The target was the bacterial ribonuclease VapC: MLDTNALAELIRNPQGILAQRLNALQPDAVCTSIVAACELRFGAQRKGSAPLTQRVEQLLQALTVLPLDTPADEHYADIRATLERSGAPVSEGAGSHDLFIAAHARSRGMTLLTRNLREFQWVPGLAVEDWTSEPARATPPQKKRRTATQKDREIK

The starting design was a minibinder of 65 residues: SLEERQRRAREMAELILRKLKENPGMTAFDVLRENRVTSRGFIIMTLLQLMAIEIREGIVKDLNQ

Predicted structure:
Amino acid sequence: MLDTNALAELIRNPQGILAQRLNALQPDAVCTSIVAACELRFGAQRKGSAPLTQRVEQLLQALTVLPLDTPADEHYADIRATLERSGAPVSEGAGSHDLFIAAHARSRGMTLLTRNLREFQWVPGLAVEDWTSEPARATPPQKKRRTATQKDREIK
Amino acid sequence: SLEERQRRAREMAELILRKLKENPGMTAFDVLRENRVTSRGFIIMTLLQLMAIEIREGIVKDLNQ
Repeated sequence: MLDTNALAELIRNPQGILAQRLNALQPDAVCTSIVAACELRFGAQRKGSAPLTQRVEQLLQALTVLPLDTPADEHYADIRATLERSGAPVSEGAGSHDLFIAAHARSRGMTLLTRNLREFQWVPGLAVEDWTSEPARATPPQKKRRTATQKDREIK
Repeated sequence: SLEERQRRAREMAELILRKLKENPGMTAFDVLRENRVTSRGFIIMTLLQLMAIEIREGIVKDLNQ
């Protein structure tokens, strides 16, 4: 499941490392949350850019945009209660869409793809990955490490 | 293979660009539908190729300001 920042990265860098990693996997439908779609559409409308709006529309029409259904409500309540028990201030403005996205991904048993691991890594039972960073196993392009990374087989 | 899929996606993106120039009322999805493209993964790959071409050719400015 792609979050808002991952969707924005695809639009900004359609041949970047995130796009390359998505293309290297099977052609299964890439999905996002309706909450992330809301934020991406708001960002395009606020900017007032016709090219950006067109790209957002094209991308969301091609993606599977998952509705926020049960049991995401149960997951949201659990995640928010866990945050409050930690003693951290509940950020009603800054993190409210993040709590919904986290609940949505966890309720679907999906890995959340994000550029901002810190916003989500604390969530129990949620798999979170940043596909815009290099794999941890090797420095860039060594033949000996090519079997451990797809990067050496990708477009030059 | 990935290279083969990327090549086919680029060719489709180039076809879309030609069709949109010839028919200003068409959308990218109209062209995909005409060519019976149904794989969502291939549609996404094609749209990413189209966006890359549009940026490279200056049709659409880079969103990084």

The site on VapC comprised two stretches of the chain, roughly L10 to V30 and P51 to T64. It mixed nonpolar side chains, such as L10, P14, V30 and L59, with polar and charged ones, such as N23, R55 and Q58. The binder met this surface mainly with its third helix, with further contacts from its first two helices and its C-terminal loop. All structures and binding changes described here were computational predictions, not laboratory observations. Each mutant was made from the best design so far, called the parent, and compared with it.

## Mutant 1: M51W and L63F

Binder M51, in helix 3, lay against target P14 and R55, while binder L63, in the terminal loop, touched target L52. The model estimated that M51W and L63F together greatly boosted binding, and the mutant became the parent.

W51 kept the methionine's contacts, reached target L10, I11 and L59, and hydrogen-bonded to Q58. F63 spread over target I11, P51, L52 and R55. The broad indole of tryptophan plausibly filled a nonpolar patch that methionine had only partly covered, although this pair alone could not assign the credit.

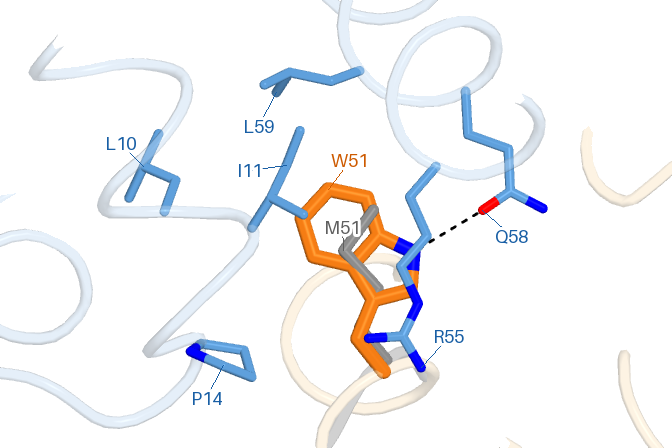
The M51W swap, with the old side chain in gray, the new one in orange, and target L10, I11, P14, R55, Q58 and L59 in blue. In every panel, a dashed line is a polar contact in that particular model; a bond that most other predictions lack is treated as absent in the text.

## Mutant 2: V60I

V60, in the binder's terminal loop, rested on target P51 and R55. The predicted effect of V60I on binding was negligible, and the parent was retained. Although larger, the isoleucine made no lasting contact, which suggested that the valine's contacts had been worth little.

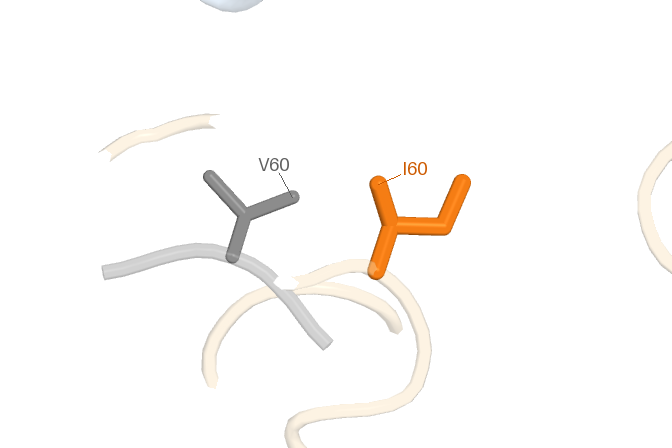
The V60I swap, with the old binder superimposed on the new pose and no target residue near enough to draw.

## Mutant 3: W51H and A52L

In helix 3, W51 spanned the patch around target L10 and L59, and its neighbor A52 touched target Q15. The affinity of the variant with W51H and A52L was estimated to be far lower than the parent's.

The binder could no longer be placed reliably, so its new contacts were unknown. Histidine may have been too small and polar for the patch, or leucine too bulky beside Q15. Neither swap was kept.

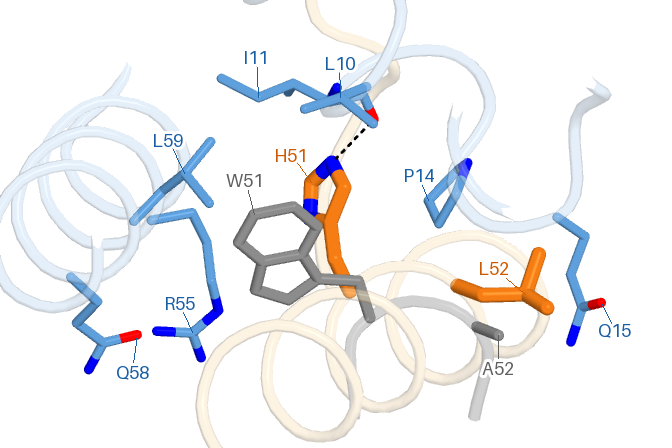
The W51H and A52L swaps, with target residues including L10, P14, Q15 and L59.

## Mutant 4: L47Q

Binder L47, one helical turn from W51, leaned on target Q58. Carrying L47Q, the binder was predicted to attach much less firmly, and the swap was discarded.

No dependable pose emerged. Glutamine is close to leucine in size but has a polar amide that is costly to bury, so the position probably required a nonpolar side chain even beside a polar target residue.

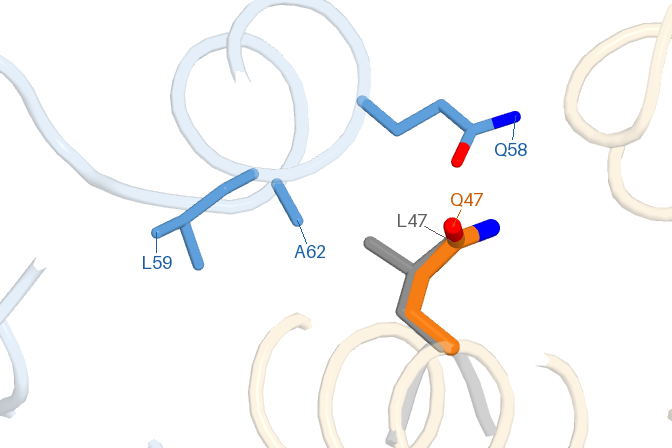
The L47Q swap beside target Q58, L59 and A62.

## Mutant 5: M12L and N64D

Binder M12, in helix 1, had no persistent contact, while N64, in the terminal loop, touched target R12 and hydrogen-bonded to N13. Introducing M12L and N64D produced no real shift in computed binding, and the parent stood.

L12 likewise found no partner, and D64 only grazed target R12. The lost hydrogen bond was apparently dispensable, and placing an acid near an arginine was not enough to create a salt bridge.

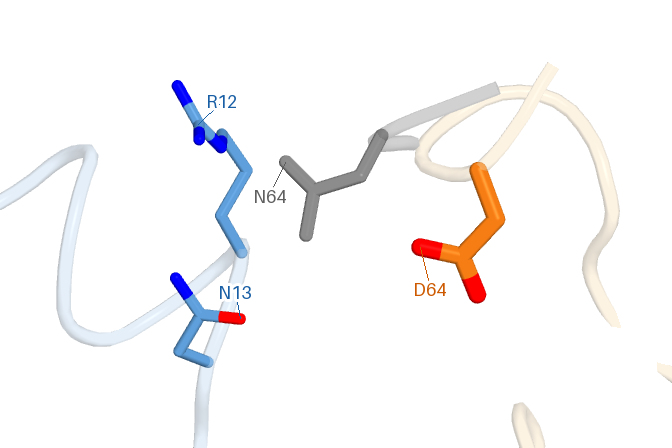
The N64D swap near target R12 and N13.

## Mutant 6: F63T

The binder's loop residue F63 covered target I11, P51, L52 and R55. Checked in silico, F63T looked like an upgrade in binding. The mutant, carrying W51 and T63, became the parent.

Threonine touched only target L52, and binder I44 lost its contact with target V30, so the contacts did not explain the gain. A small polar residue may simply have suited this loop better. Since the phenylalanine was unnecessary, M51W became the likelier source of the gain in mutant 1.

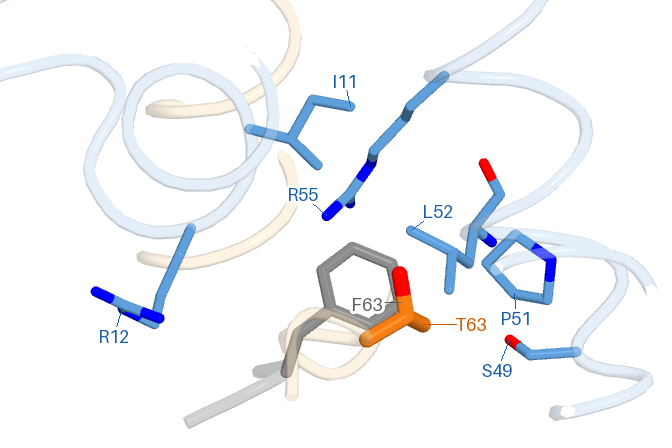
The F63T swap, with target residues including I11, P51, L52 and R55.

## Mutant 7: R10K and Q65N

Binder R10, in helix 1, made no lasting contact, and the terminal Q65 lay against target K47. The model estimated that R10K with Q65N left binding essentially unchanged, and neither was carried forward.

K10 stayed out of contact, N65 merely brushed target K47, and binder R5 gained a hydrogen bond to target Q26. Both swaps preserved the side chain's character and lay outside the main interface, which probably explained their neutrality.

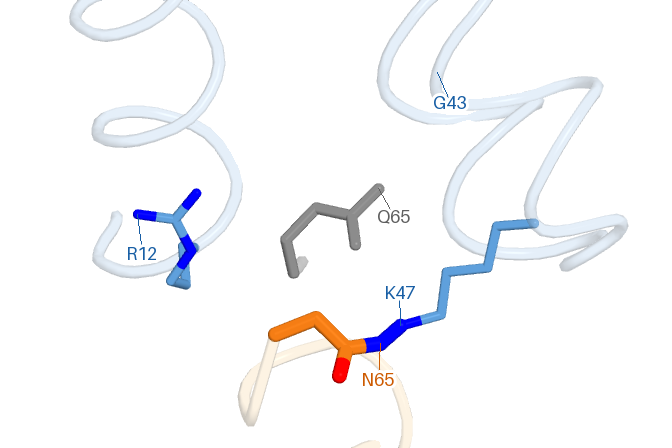
The Q65N swap near target R12, G43 and K47.

## Mutant 8: R40Q and I55D

These positions lay toward opposite ends of helix 3. R40 hydrogen-bonded to the backbone of target A62 and L63, and I55 touched target P14. The predicted effect of R40Q with I55D on binding was favorable, and both joined W51 and T63 in the parent.

Q40 lay against target V30 and hydrogen-bonded to the backbone of V30 and A62, while D55 formed a salt bridge with target R55. Binder I44 also regained target V30, and W51 added a backbone hydrogen bond to target R55. Pairing an acid with that arginine was a plausible source of the gain, but either swap could have contributed.

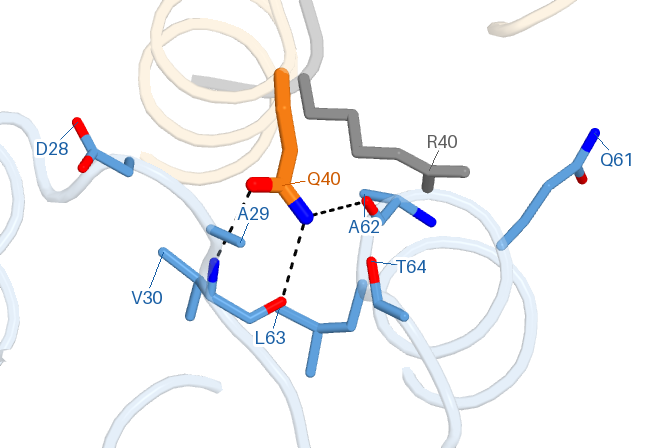
The R40Q swap, with target residues including V30, A62, L63 and T64.

## Mutant 9: L48P

L48, in the middle of binder helix 3, sat against target L10, P14 and A19. The L48P variant's affinity was estimated to be far below the parent's, and it was set aside.

Of those partners, proline kept only P14. It has a shorter reach than leucine and lacks the backbone NH that a helix uses for hydrogen bonding, so it probably both removed packing and strained the helix. New contacts at binder Q40 and I44 did not compensate.

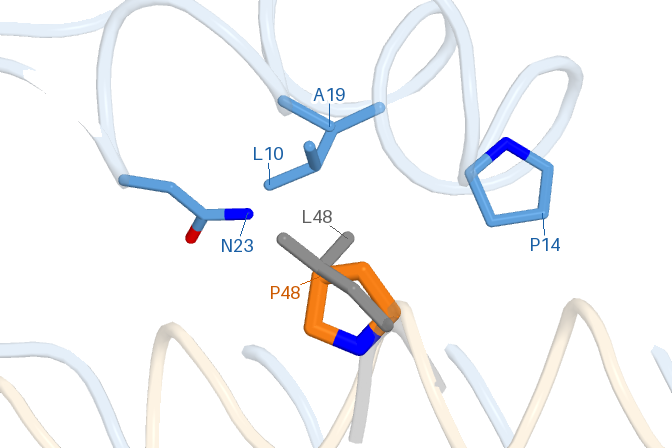
The L48P swap among target L10, P14, A19 and N23.

## Mutant 10: Q40R

Binder Q40 engaged target V30 and the backbone of A62, and Q40R restored the original arginine while leaving D55 in place. With this swap the binder was expected to attach about as firmly as before, so the parent kept Q40.

Arginine returned to the backbone of target A62 and L63. Either long hydrogen-bond donor evidently served here, which pointed to I55D as the main source of the gain in mutant 8.

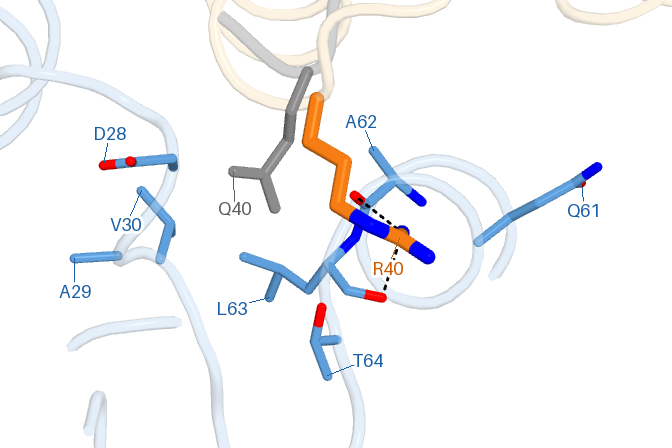
The Q40R swap, with target residues including V30, A62 and L63.

## Mutant 11: W51E and D55Q

Binder W51 covered the nonpolar patch, and D55, one turn along, paired with target R55. Introducing W51E and D55Q brought a steep decline in predicted binding, and both were dropped.

The model found no trustworthy pose. Glutamate would have put a charge against nonpolar side chains, and neutral glutamine could not have kept the salt bridge, but the two likely costs could not be separated.

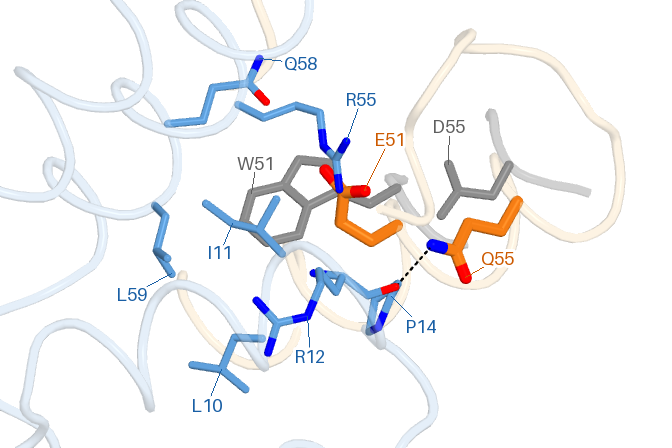
The W51E and D55Q swaps, with target residues including L10, I11, R55 and L59.

## Mutant 12: Q65V

In the current parent, the binder's last residue, Q65, had no stable partner. Evaluated in silico, Q65V made little difference to binding and was not adopted.

Valine did settle against target A8 and L52. A chain end is often mobile, however, and the cost of holding it still may have offset the new packing.

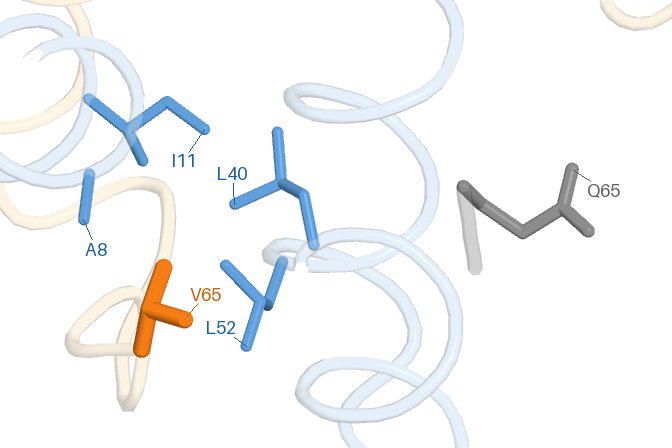
The Q65V swap near target A8, I11, L40 and L52, with the old binder superimposed on the new pose.

## Mutant 13: I44L and W51I

Along helix 3, I44 touched target V30, while W51 contacted target L10, I11, P14, R55, Q58 and L59. The model estimated that I44L with W51I sharply diminished binding, and the parent was retained.

L44 kept target V30 and added L63, whereas I51 held only target P14 and R55 and made neither of the tryptophan's hydrogen bonds. Position 51 was thus the likelier cause, though it was not varied alone. Nonpolar character without the reach of the indole seemed insufficient.

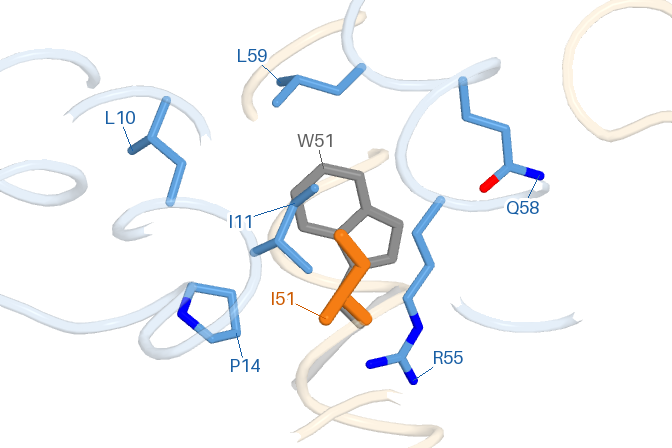
The W51I swap among target L10, I11, P14, R55, Q58 and L59.

## Mutant 14: A28H and W51D

Binder A28, in helix 2, just reached target Q58, to which W51 hydrogen-bonded from the nonpolar patch. The computed effect of A28H with W51D on binding was strongly unfavorable, and neither was kept.

The pose was too uncertain to interpret. A short, charged aspartate was probably a poor substitute for the indole, although the histidine might also have crowded target Q58.

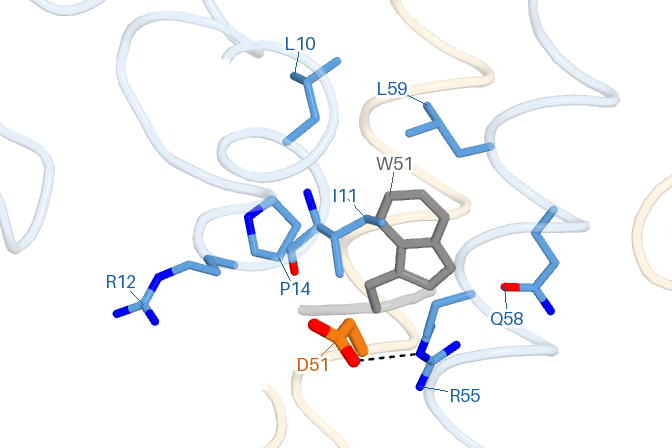
The W51D swap, with target residues including L10, I11, Q58 and L59.

## Mutant 15: L48H

Binder L48 nestled among target L10, P14 and A19. Carrying L48H, the binder was predicted to attach less firmly, so leucine stayed.

Histidine kept P14 and A19 but lost L10, suggesting that a flat, polar ring fitted this surface less well. The penalty was smaller than for proline, consistent with histidine retaining more packing and a normal helical backbone.

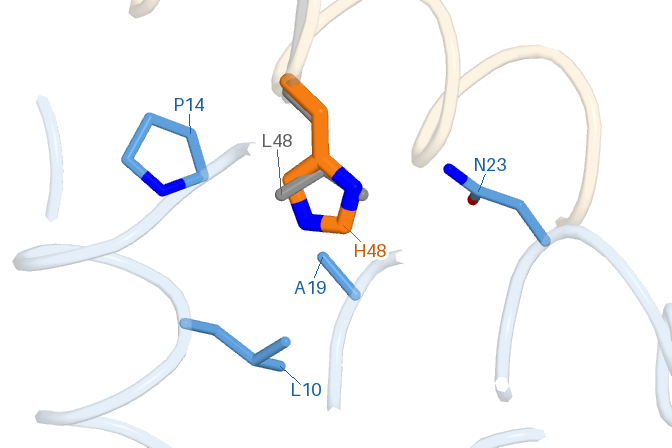
The L48H swap among target L10, P14, A19 and N23.

## Mutant 16: F29L and I44T

F29, in binder helix 2, lay across target Q58, Q61 and A62, and I44, in helix 3, met target V30. Introducing F29L and I44T led to a decline in modelled binding, and the parent stood.

L29 retained only target Q61, while T44 left V30 and skimmed target A62 and L63. Both swaps reduced nonpolar surface, and either could have loosened the fit.

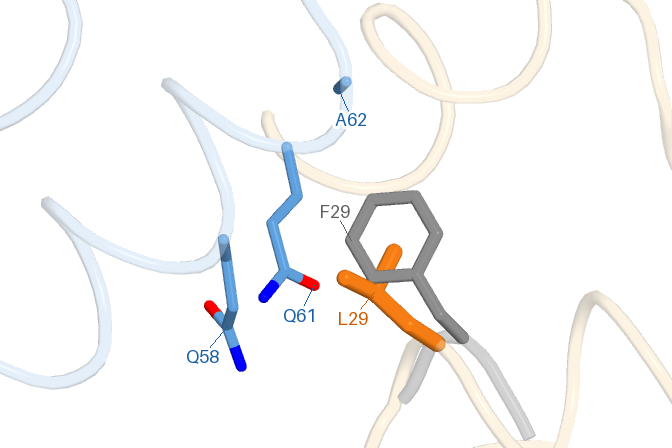
The F29L swap beside target Q58, Q61 and A62.

## Mutant 17: W51Q and K61W

Binder W51 occupied the patch around target L10, I11 and L59, while K61, in the terminal loop, grazed target P51. Checked computationally, W51Q with K61W looked like a severe downgrade in binding and was discarded.

Q51 kept target P14 and R55, including the backbone hydrogen bond, but lost L10, I11, L59 and the bond to Q58. W61 only brushed target Q54. The uncovered patch was the probable cause, and a tryptophan in the loop did not make up for it.

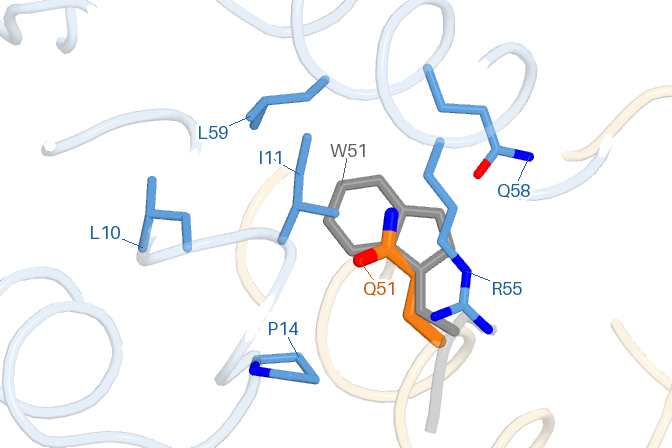
The W51Q swap among target L10, I11, P14, R55, Q58 and L59.

## Mutant 18: D62E

D62, in the binder's terminal loop, had no regular contact with the target. The model estimated that D62E did not appreciably change binding, and the parent was retained. The longer acid found no partner either, so the target presumably met much the same surface.

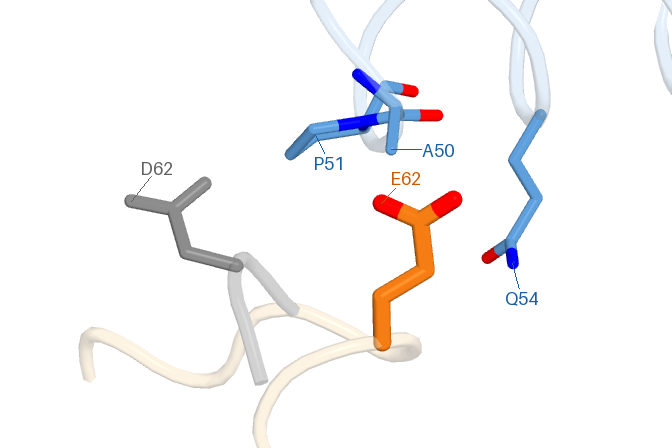
The D62E swap near target A50, P51 and Q54, with the old binder superimposed on the new pose.

## Mutant 19: F29M and I44N

Binder F29 rested on target Q58, Q61 and A62, and binder I44 on target V30. The predicted effect of F29M with I44N on binding was unfavorable, and neither was carried forward.

M29 made only glancing contact with target Q61, as did N44 with target V30, A62 and L63. As in mutant 16, an aromatic ring was lost while a nonpolar residue became polar. Poorer packing was the likely reason, but the share of each position remained unknown.

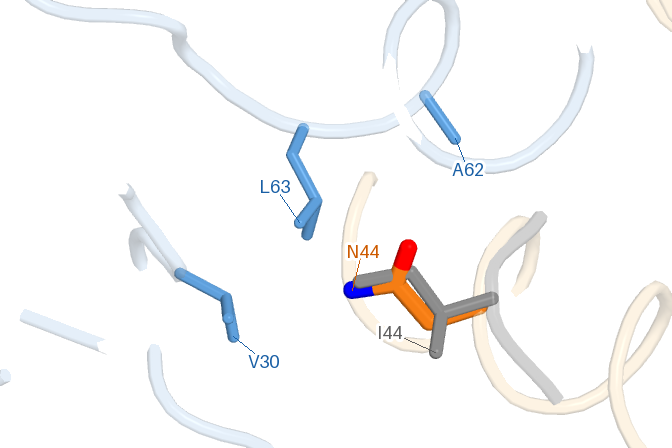
The I44N swap beside target V30, A62 and L63.

## The final design and the needs of the site

The best design was mutant 8, which differed from the start by R40Q, M51W, I55D and L63T and was predicted, in a confidently modelled complex, to bind far better.

Its sequence was: SLEERQRRAREMAELILRKLKENPGMTAFDVLRENRVTSQGFIIMTLLQLWAIEDREGIVKDTNQ

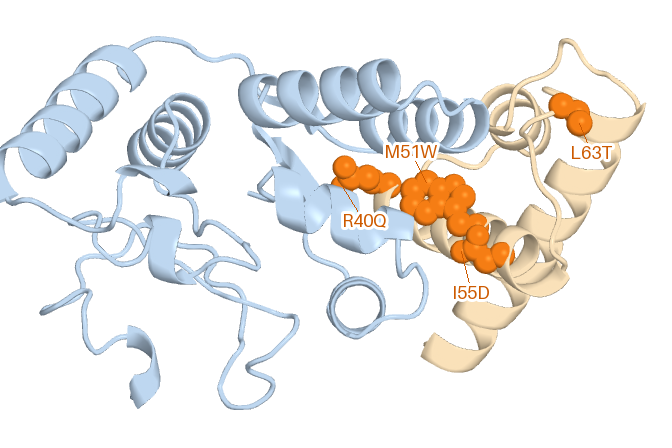
The final complex, with the target in pale blue, the binder in pale orange and the side chains changed from the start as orange spheres.

The predictions favored an interface built on binder helix 3, with tryptophan at 51 covering target L10, I11, P14 and L59 and hydrogen-bonding to Q58. Every mutant that replaced it fared far worse, although each carried a second swap. Single swaps supported leucine at both 47 and 48. An acid at 55 suited target R55, which also paired with binder E54 in the final model, while position 40 accepted either glutamine or arginine as a donor to the target backbone. An aromatic residue at 29 and a nonpolar one at 44 were favored as a pair.

The changes to avoid, by these predictions, were smaller or charged side chains at 51, polar ones at 47 and 48, and proline within helix 3. The terminal loop offered little: threonine was preferred to phenylalanine at 63, but elsewhere in that loop contacts came and went with no clear effect on computed binding.